Designing an antibody Fv against an Oscillospiraceae protein

Our target is a predicted DNA-binding protein with a PD1-like motif, possibly just one domain of it: MPAIMNHKIGRLLAIRLGPGEDLLRGILESCQKYDFQNAALLSGIGSLKEVRIFNECLMSTTGEEIVYGYDQEPRAWGGRQGVMELCSVKGTVYTSPNGKSTHDLHVAFSNSAGTVLGGRLAEGSLVNLTAEIVIGELL

Our starting antibody Fv: VH: QVQLVQSGAEVKKPGESVKVSCKASGYTFTGYIMHWVRQAPGQGLEWMGWIKPHSGKTQYNEKFKGRVTITADKSTSTAYMELSSLRSEDTAVYYCARGFFEFDYWGQGTTVTVSS VL: DIQMTQSPSSLSASVGDRVTITCKASQNIDRDLAWYQQKPGKAPKLLISSARYLASGVPSRFSGSGSGTDFTLTISSLQPEDFATYFCQQYDTVPSTFGQGTKVEIK

Here is the predicted structure of the unmutated complex.
């Protein structure tokens, strides 16, 4: 039998992250600021200059995050090198029954060749120009 | 340049109250959470509570609940911590610190000495 | 409350030494751990967030590692300005709690 949680949507929070801001931190800090203890990401798009993910199919034996983008080059004119399209960020932020907050956020992003990649969002994923995210409160 | 400037040192007697101020500058005061942390002489750091200046909402460490009151004045970008019913073990340096999770900027500290 | 236990409580080292400080949480805190440096008479300074990310302006000789319950702060080549007390902080569960500190002294 599936586990079922019956929620209502409360408030909506629309946020815009700017250059160099951390995608994961921005989402979590916005939820914290406005007391969104249980939240779902309803929409999330933008551009990233660095993406850090965990992906069980691609992870090394050390369990380290996978890094995409160019951290060795200064930002080029036009942002093409190391720039990726944030096609989707989805997931939830929940407070567990023992009071611990958890999150499960995944991204899909594309590189300059149009290849779409993805995995679980890690800290250190940096916005290039903007990321626009809509967060719904789960009541 | 983010800066947190605290009020000066205080000497108090047992049973009295102390109110420490923390004036913030160089960032949007209502955009971040403000914490209070204390450090008794020769001891570690102890989290006391936080305030969200935009709403006035607070959360306190249960150890201090009932004795600590944290407030903020948005018009002056200043947070306050008041500790009542002082005892000698409340002798410590009191810090304000900014952050949602970790504390990226700290005030210089305010020494509060409680002695008869 | 989550108890944070640091080891060692103090150590003596020379300039150029590799220094390792550990912090153990009484329960799983994922990677919700920060490291701070504190010099006498000064406020703490953030060094590392999320167990491994250097704060702005922190030299690359500092590094952090770990997840779950066991965490490490490493200074790869100790400098004169690094003699201080170091604290870990968990921010996973309210109340946030700190380790008791590790004093790094000149040998």
């Amino acid at each position: 039998m599936p586990a079922i949680m019956n929620h209502k949507i409360g408030r909506l929070l629309a946020i815009r992250l700017g250059p160099g801001e951390d995608l994961l931190r921005g989402i979590l800090e916005s939820c914290q600021k406005y007391d969104f203890q249980n939240a779902a990401l309803l929409s999330g798009i933008g551009s990233l200059k660095e993406v850090r993910i965990f992906n069980e199919c691609l992870m090394s034996t050390t369990g380290e995050e996978i890094v995409y983008g160019y951290d060795q080059e200064p930002r080029a004119w036009g942002g093409r090198q190391g720039v990726m399209e944030l096609c989707s960020v989805k997931g939830t932020v929940y407070t567990s029954p023992n009071g611990k907050s958890t999150h499960d956020l995944h991204v899909a992003f594309s590189n300059s060749a149009g290849t779409v990649l993805g995995g679980r969002l890690a800290e250190g994923s940096l916005v290039n120009l903007t990321a626009e995210i809509v967060i719904g409160e789960l009541l | 340049q983010v800066q947190l400037v605290q009020s000066g040192a205080e000497v108090k007697k047992p049973g009295e109250s102390v109110k420490v101020s923390c004036k913030a500058s160089g960032y949007t005061f209502t955009g971040y959470i403000m914490h209070w942390v204390r450090q008794a002489p020769g001891q570690g750091l102890e989290w006391m509570g936080w305030i969200k200046p935009h709403s006035g909402k607070t959360q306190y460490n249960e150890k201090f609940k009932g004795r600590v009151t944290i407030t903020a004045d948005k018009s002056t970008s200043t947070a306050y911590m008041e500790l009542s019913s002082l005892r000698s073990e409340d002798t410590a340096v009191y810090y304000c610190a900014r952050g949602f999770f970790e504390f990226d900027y700290w005030g210089q500290g305010t020494t509060v000495t409680v002695s008869s | 409350d989550i108890q944070m236990t640091q080891s060692p409580s103090s150590l003596s080292a020379s300039v150029g030494d590799r220094v390792t400080i550990t912090c153990k949480a009484s329960q799983n805190i994922d990677r919700d751990l920060a490291w701070y440096q504190q010099k006498p008479g000064k406020a703490p300074k953030l060094l590392i967030s999320s167990a491994r990310y250097l704060a702005s302006g922190v030299p690359s000789r500092f590094s952090g590692s770990g997840s779950g319950t066991d965490f490490t702060l490493t200074i790869s080549s100790l400098q004169p300005e690094d003699f201080a007390t170091y604290f870990c902080q968990q921010y996973d569960t309210v109340p946030s709690t700190f380790g008791q500190g590790t004093k790094v002294e000149i040998k």

Residues are numbered sequentially along each chain, not by an antibody scheme. H: marks the heavy chain, L: the light chain, and target residues have no prefix. All structures and binding effects here are computed, and however plausible, none has been measured.

The site includes a helical stretch with Arg25, Leu28, Glu29, Gln32, Lys33 and Tyr34, followed by Asp35 in a loop. The heavy chain starts out here, with H:Phe100 and H:Phe101 against the helix. The light chain reaches Glu65 and Glu123 in loops and Lys100 on a strand. We compare each mutant with the baseline, the best design so far.

1. When H:Gly31Asp is modeled, the complex is stabilized. Glycine, in CDR-H1, only grazes Lys33, whereas aspartate forms a salt bridge with it. Giving that positive charge a partner probably explains the gain. This mutant becomes the baseline.

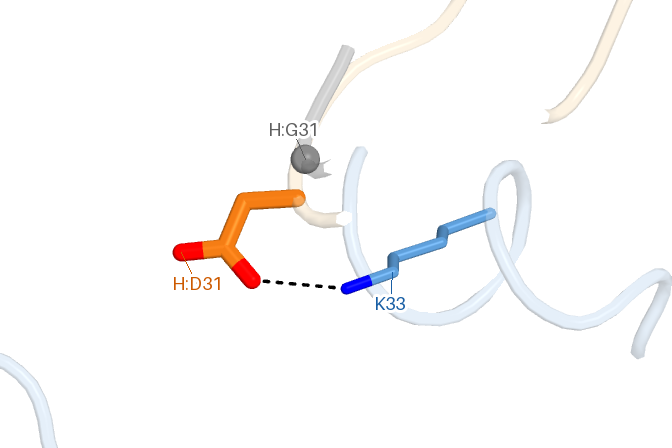
H:Gly31Asp beside Lys33, with the old side chain in gray, the new one in orange and the target in blue, as in all close-ups. Here and below, any dashes link polar atoms that lie close in one sampled model; the description keeps to bonds found in a majority of the models.

2. Together, H:Phe100Trp, L:Arg31Tyr and L:Arg52His sharply decrease predicted affinity. Tryptophan covers the same Glu29, Gln32 and Lys33 as phenylalanine, and tyrosine only brushes Phe54 and Gly63. Histidine reduces a salt bridge with Glu65 to a hydrogen bond, and L:Tyr53 loses its bond to the Glu123 backbone. Removing positive charge near Glu65 may hurt, but we cannot separate the swaps. The baseline stays.

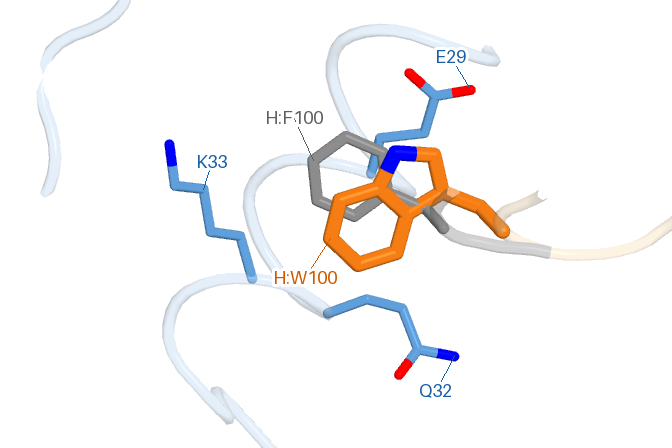
H:Phe100Trp with Glu29, Gln32 and Lys33.

3. Here we examine H:His54Leu with L:Arg52Lys, and predicted binding is enhanced. Leucine, in CDR-H2, lies against Lys33 and Tyr34 as histidine does. Lysine, in CDR-L2, keeps the Glu65 salt bridge and still sits near the target's like-charged Arg52. The new contacts are elsewhere: H:Ser55 hydrogen-bonds to Asp35, and L:Arg31 pairs with Glu65. The benefit may therefore be indirect, and we carry both swaps forward.

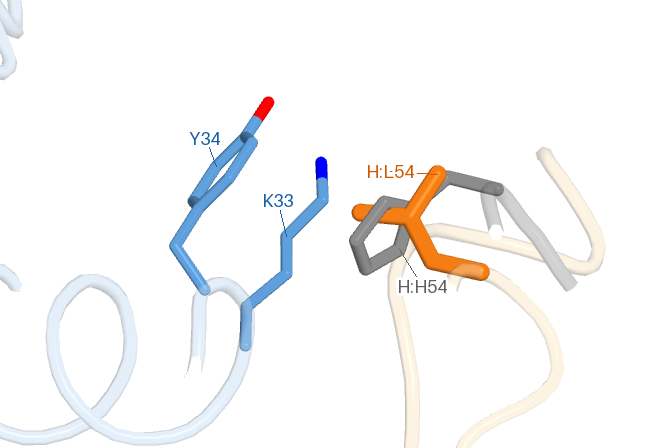
H:His54Leu with Lys33 and Tyr34.

4. Modeling H:Glu102Gln strongly destabilizes the complex. This CDR-H3 glutamate forms a salt bridge with Arg25, while glutamine, similar in shape but neutral, finds no lasting partner. Hydrogen bonds from L:Ser50 to Arg25 and from H:Ser55 to Asp35 also go. The charge seems well worth its proximity to the negative Glu29, and we keep it.

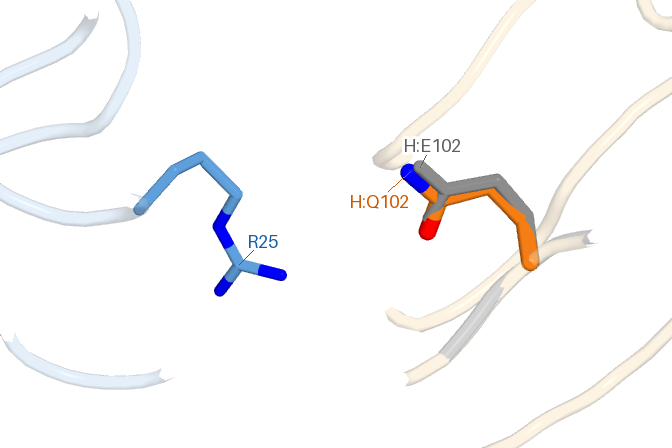
H:Glu102Gln with Arg25.

5. The H:Lys52Leu swap decreases predicted affinity. This CDR-H2 lysine hydrogen-bonds to the Gln32 backbone, rests on Asp35 and forms a salt bridge with it. Leucine can make neither polar bond and settles against Lys33 instead. That contact apparently does not repay the loss, so lysine stays.

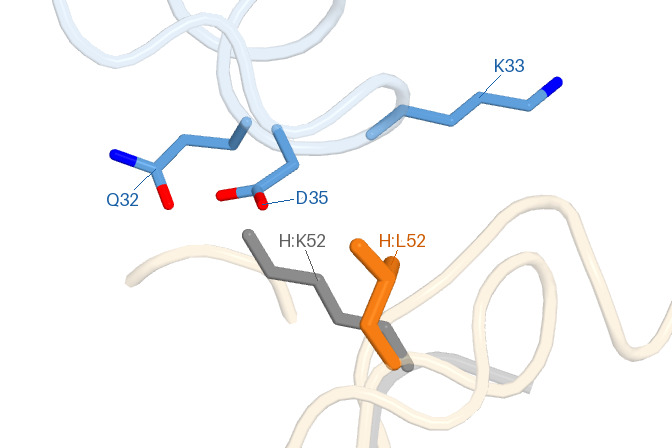
H:Lys52Leu with Gln32, Lys33 and Asp35.

6. Now take H:Phe100Gly, which greatly diminishes predicted binding. Phenylalanine lies across Glu29, Gln32 and Lys33, and without it no reliable bound arrangement emerges. We have no new contacts to read, but glycine would plausibly leave a gap and loosen CDR-H3. We set it aside.

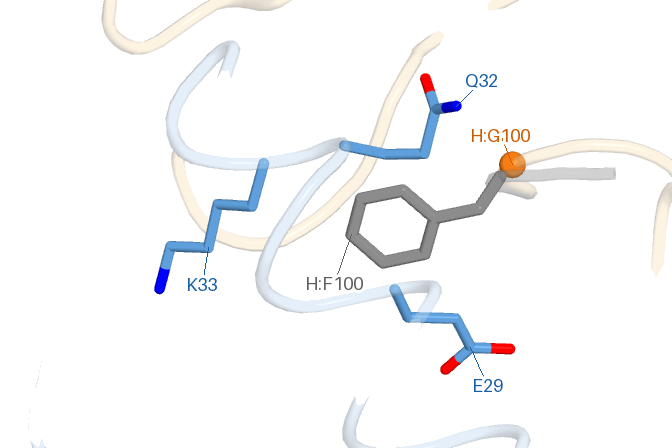
H:Phe100Gly laid onto the baseline's pose, with Glu29, Gln32 and Lys33.

7. With H:Asp31Glu, H:Lys52Tyr and L:Arg31Lys, the modeled complex is severely destabilized. The original residues form salt bridges with Lys33, Asp35 and Glu65 respectively, and the mutant cannot be placed on the target with confidence. Tyrosine removes a charge, while the other swaps alter reach or shape, but we cannot assign the blame. None is kept.

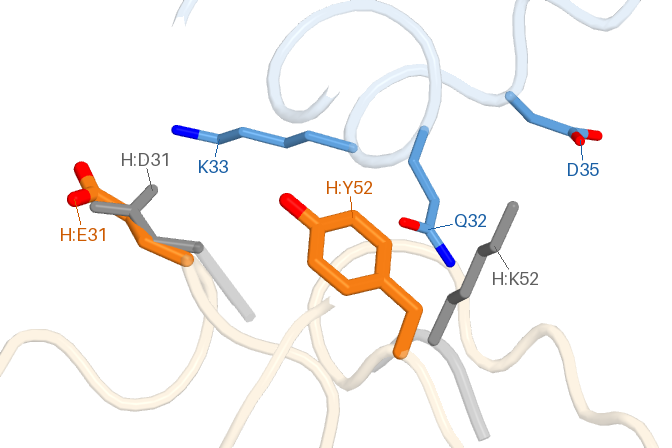
H:Lys52Tyr and H:Asp31Glu with Gln32, Lys33 and Asp35.

8. On its own, H:Asp31Gln lowers predicted affinity. The salt bridge with Lys33 becomes a neutral hydrogen bond, and H:Leu54 and H:Ser55 lose their contacts with Lys33 and Asp35 respectively. Alongside the first mutant, this suggests that Lys33 prefers a charged partner to a merely polar one. Aspartate stays.

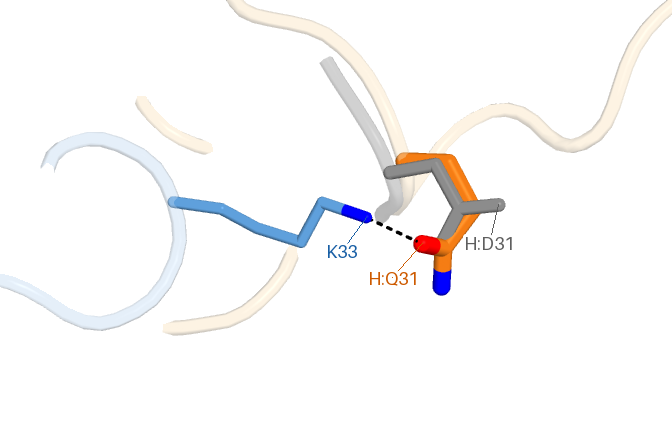
H:Asp31Gln with Lys33.

9. We turn to L:Asp32Lys, L:Tyr53Phe and L:Val94Ser, which together enhance predicted binding. In CDR-L1, lysine reaches the Ser101 backbone with a hydrogen bond, where aspartate has no stable contact. In CDR-L2, phenylalanine gives up tyrosine's hydrogen bonds to Glu65 and the Glu123 backbone, and lies against Glu123 and Gly124. In CDR-L3, serine largely lets go of Asn98, which valine holds through packing and a backbone bond. L:Asp30 also loses its salt bridge with Lys100. With so much given up, the contacts do not readily explain the gain. All three swaps enter the baseline.

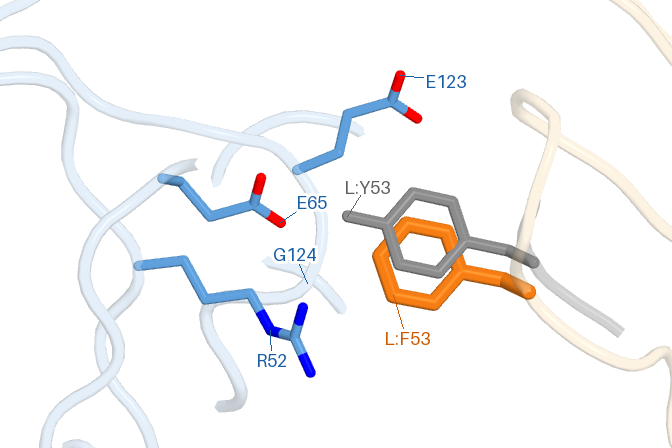
L:Tyr53Phe with the target's Arg52, Glu65, Glu123 and Gly124.

10. When H:Asp31Trp and L:Ser94Lys are modeled together, the complex is destabilized. Tryptophan leans on Lys33 but cannot form the salt bridge, while the new lysine adds packing against Asn98 and Gly99. The H:Ser55 bond to Asp35 disappears. Losing aspartate's charge is a likely cause, given the glutamine result, though either swap could contribute. The baseline holds.

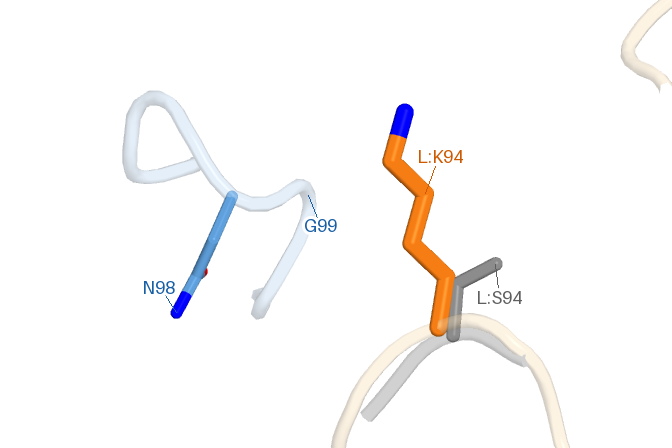
L:Ser94Lys with Asn98 and Gly99.

11. Combining H:Lys52His, H:Leu54Tyr and L:Asp92Trp greatly decreases predicted affinity. Histidine keeps the Gln32 backbone bond but loses the salt bridge with Asp35. Tyrosine contacts Tyr34 but no longer Lys33. Tryptophan, in CDR-L3, still rests on Lys100 but cannot pair with its charge. Packing seems a poor substitute for these charge pairs, and we drop the set.

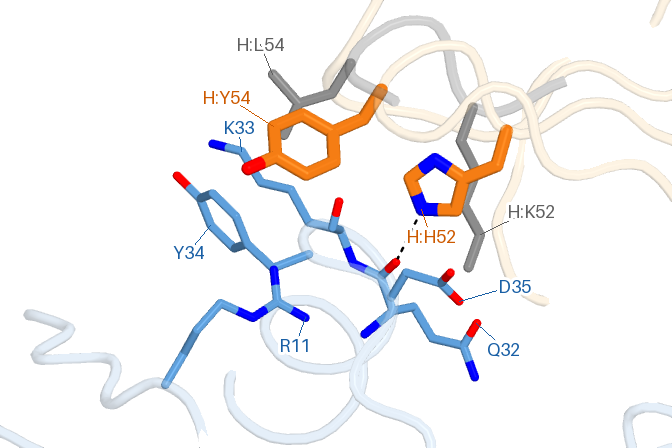
H:Lys52His and H:Leu54Tyr with Arg11, Gln32, Lys33, Tyr34 and Asp35.

12. Here we examine L:Lys32His, and predicted binding is essentially unaffected. Histidine only skims Ser101, so lysine's hydrogen bond to that backbone is gone. The bond therefore seems dispensable, and is unlikely to account for the ninth mutant's gain by itself. With no clear improvement, we keep lysine.

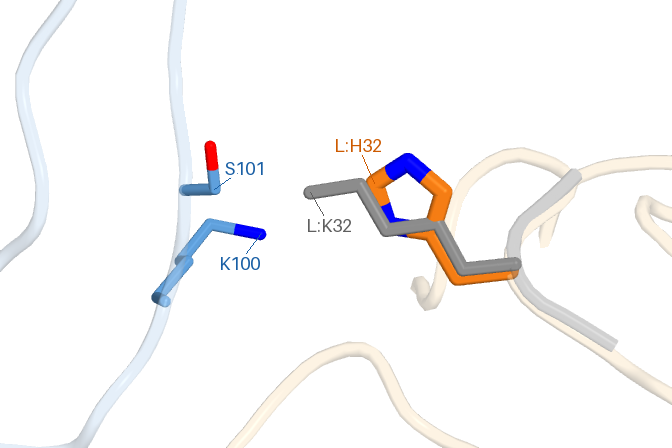
L:Lys32His with Lys100 and Ser101.

13. With H:Leu54Asn, the modeled complex is about as stable as before. Asparagine trades leucine's packing on Lys33 and Tyr34 for a hydrogen bond to the Lys33 backbone. At Asp35, the H:Ser55 bond goes and H:Lys57 packs in. These exchanges appear to balance, so either kind of side chain can serve. Leucine remains.

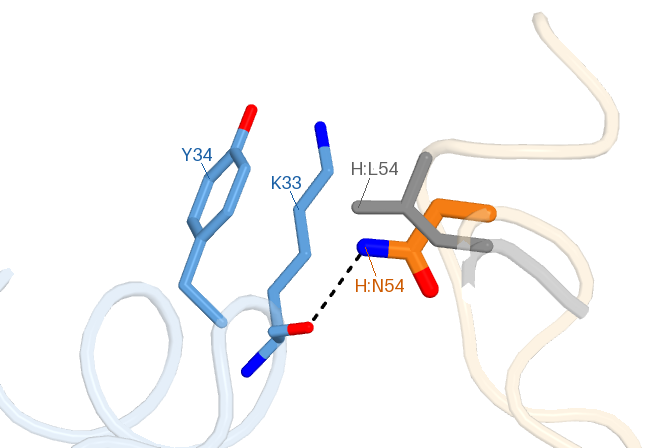
H:Leu54Asn with Lys33 and Tyr34.

14. The H:Phe100Thr swap leaves predicted affinity about the same. Threonine still sits against Glu29 and Gln32, though it falls short of Lys33, and L:Ser50 loses its bond to Arg25. Compare this with glycine: the position seems to need a side chain against the helix, but not necessarily a ring. Phenylalanine stays in the baseline.

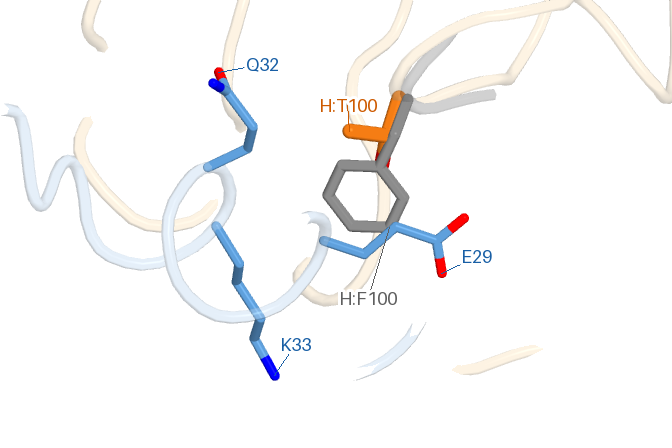
H:Phe100Thr with Glu29, Gln32 and Lys33.

15. Consider H:Phe100Val, L:Ser50Trp and L:Asp92Val, which together greatly diminish predicted binding. No dependable bound structure results. In the baseline, L:Ser50 in CDR-L2 hydrogen-bonds to Arg25 and Glu123, and L:Asp92 pairs with Lys100. Since valine is about the size of the tolerated threonine, we might suspect crowding by tryptophan or the lost charge, but neither is tested alone. We keep the baseline.

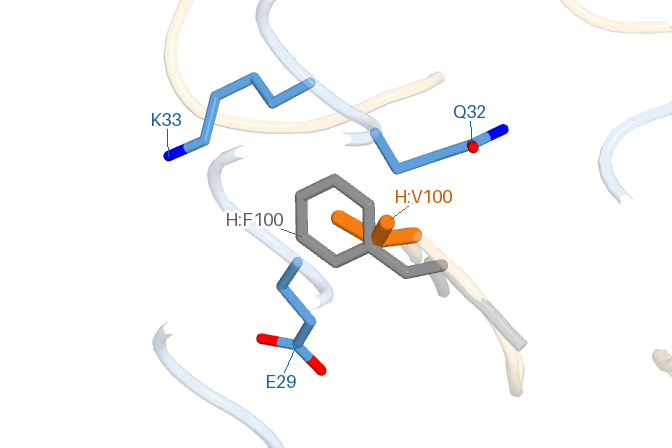
H:Phe100Val with Glu29, Gln32 and Lys33.

16. When H:Phe100Asp is modeled, the complex is strongly destabilized. Of phenylalanine's partners, aspartate retains only Glu29, placing negative charge against negative charge, and H:Phe101 comes away from Gln32. Because the similarly small threonine is tolerated, repulsion is a likelier explanation than size. The swap is dropped.

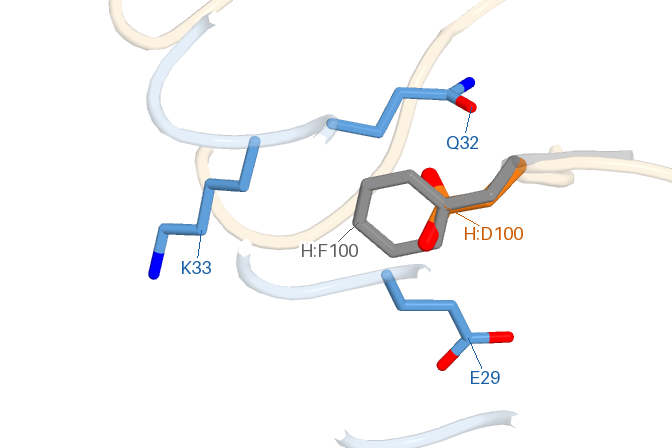
H:Phe100Asp with Glu29, Gln32 and Lys33.

17. Pairing H:Lys52Ser with L:Ser50Lys sharply decreases predicted affinity. Serine bonds to the Lys33 backbone but abandons Gln32 and Asp35. The new lysine gains a salt bridge with Glu123 while losing the hydrogen bond to Arg25, and packing shifts around H:Phe101 and L:Phe53. The result fits the other replacements of H:Lys52, though the light-chain swap may share responsibility. Neither is kept.

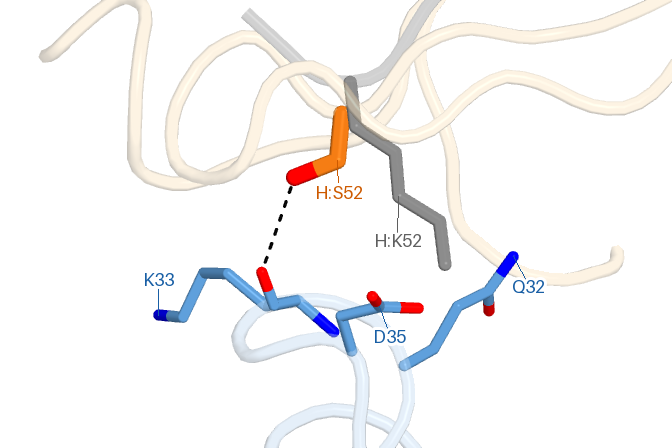
H:Lys52Ser with Gln32, Lys33 and Asp35.

The best design overall is the ninth mutant, carrying H:Gly31Asp, H:His54Leu, L:Asp32Lys, L:Arg52Lys, L:Tyr53Phe and L:Val94Ser. It is predicted to bind far better than the start, and its interface is modeled with confidence.

Its sequence: VH: QVQLVQSGAEVKKPGESVKVSCKASGYTFTDYIMHWVRQAPGQGLEWMGWIKPLSGKTQYNEKFKGRVTITADKSTSTAYMELSSLRSEDTAVYYCARGFFEFDYWGQGTTVTVSS VL: DIQMTQSPSSLSASVGDRVTITCKASQNIDRKLAWYQQKPGKAPKLLISSAKFLASGVPSRFSGSGSGTDFTLTISSLQPEDFATYFCQQYDTSPSTFGQGTKVEIK

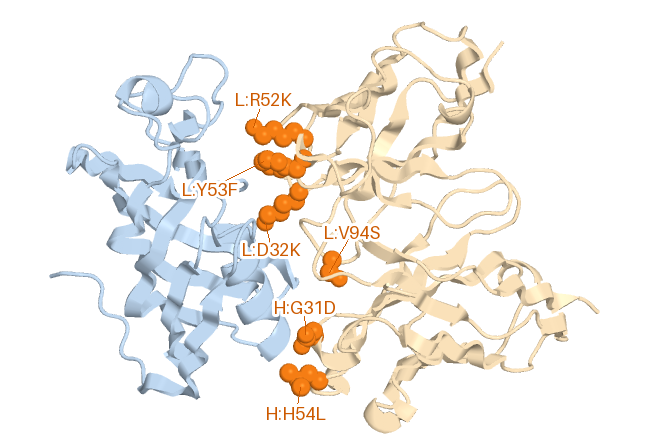
The whole final complex, with the target in pale blue, the binder in pale orange and the side chains that differ from the start as orange spheres.

So what does this target want? Above all, the predictions favor matching the charges along its helix and the adjoining loop: H:Glu102 for Arg25, H:Asp31 for Lys33 and H:Lys52 for Asp35. A neutral replacement at any of these lowers predicted binding. Between them, H:Phe100 and H:Phe101 cover the helix. H:100 is best filled by an uncharged side chain, with threonine doing about as well as phenylalanine, while H:101 is never varied.

On the light chain, the favored design offers L:Arg31 and L:Lys52 to Glu65, L:Asp92 to Lys100, a small polar L:Ser50 between Arg25 and Glu123, and L:Phe53 against Glu123 and Gly124. This evidence is softer, because these positions change only alongside others. There is some freedom at H:54 and L:32. The predictions argue against glycine at H:100, against an acid there facing Glu29, and against trading an established salt bridge for bulk.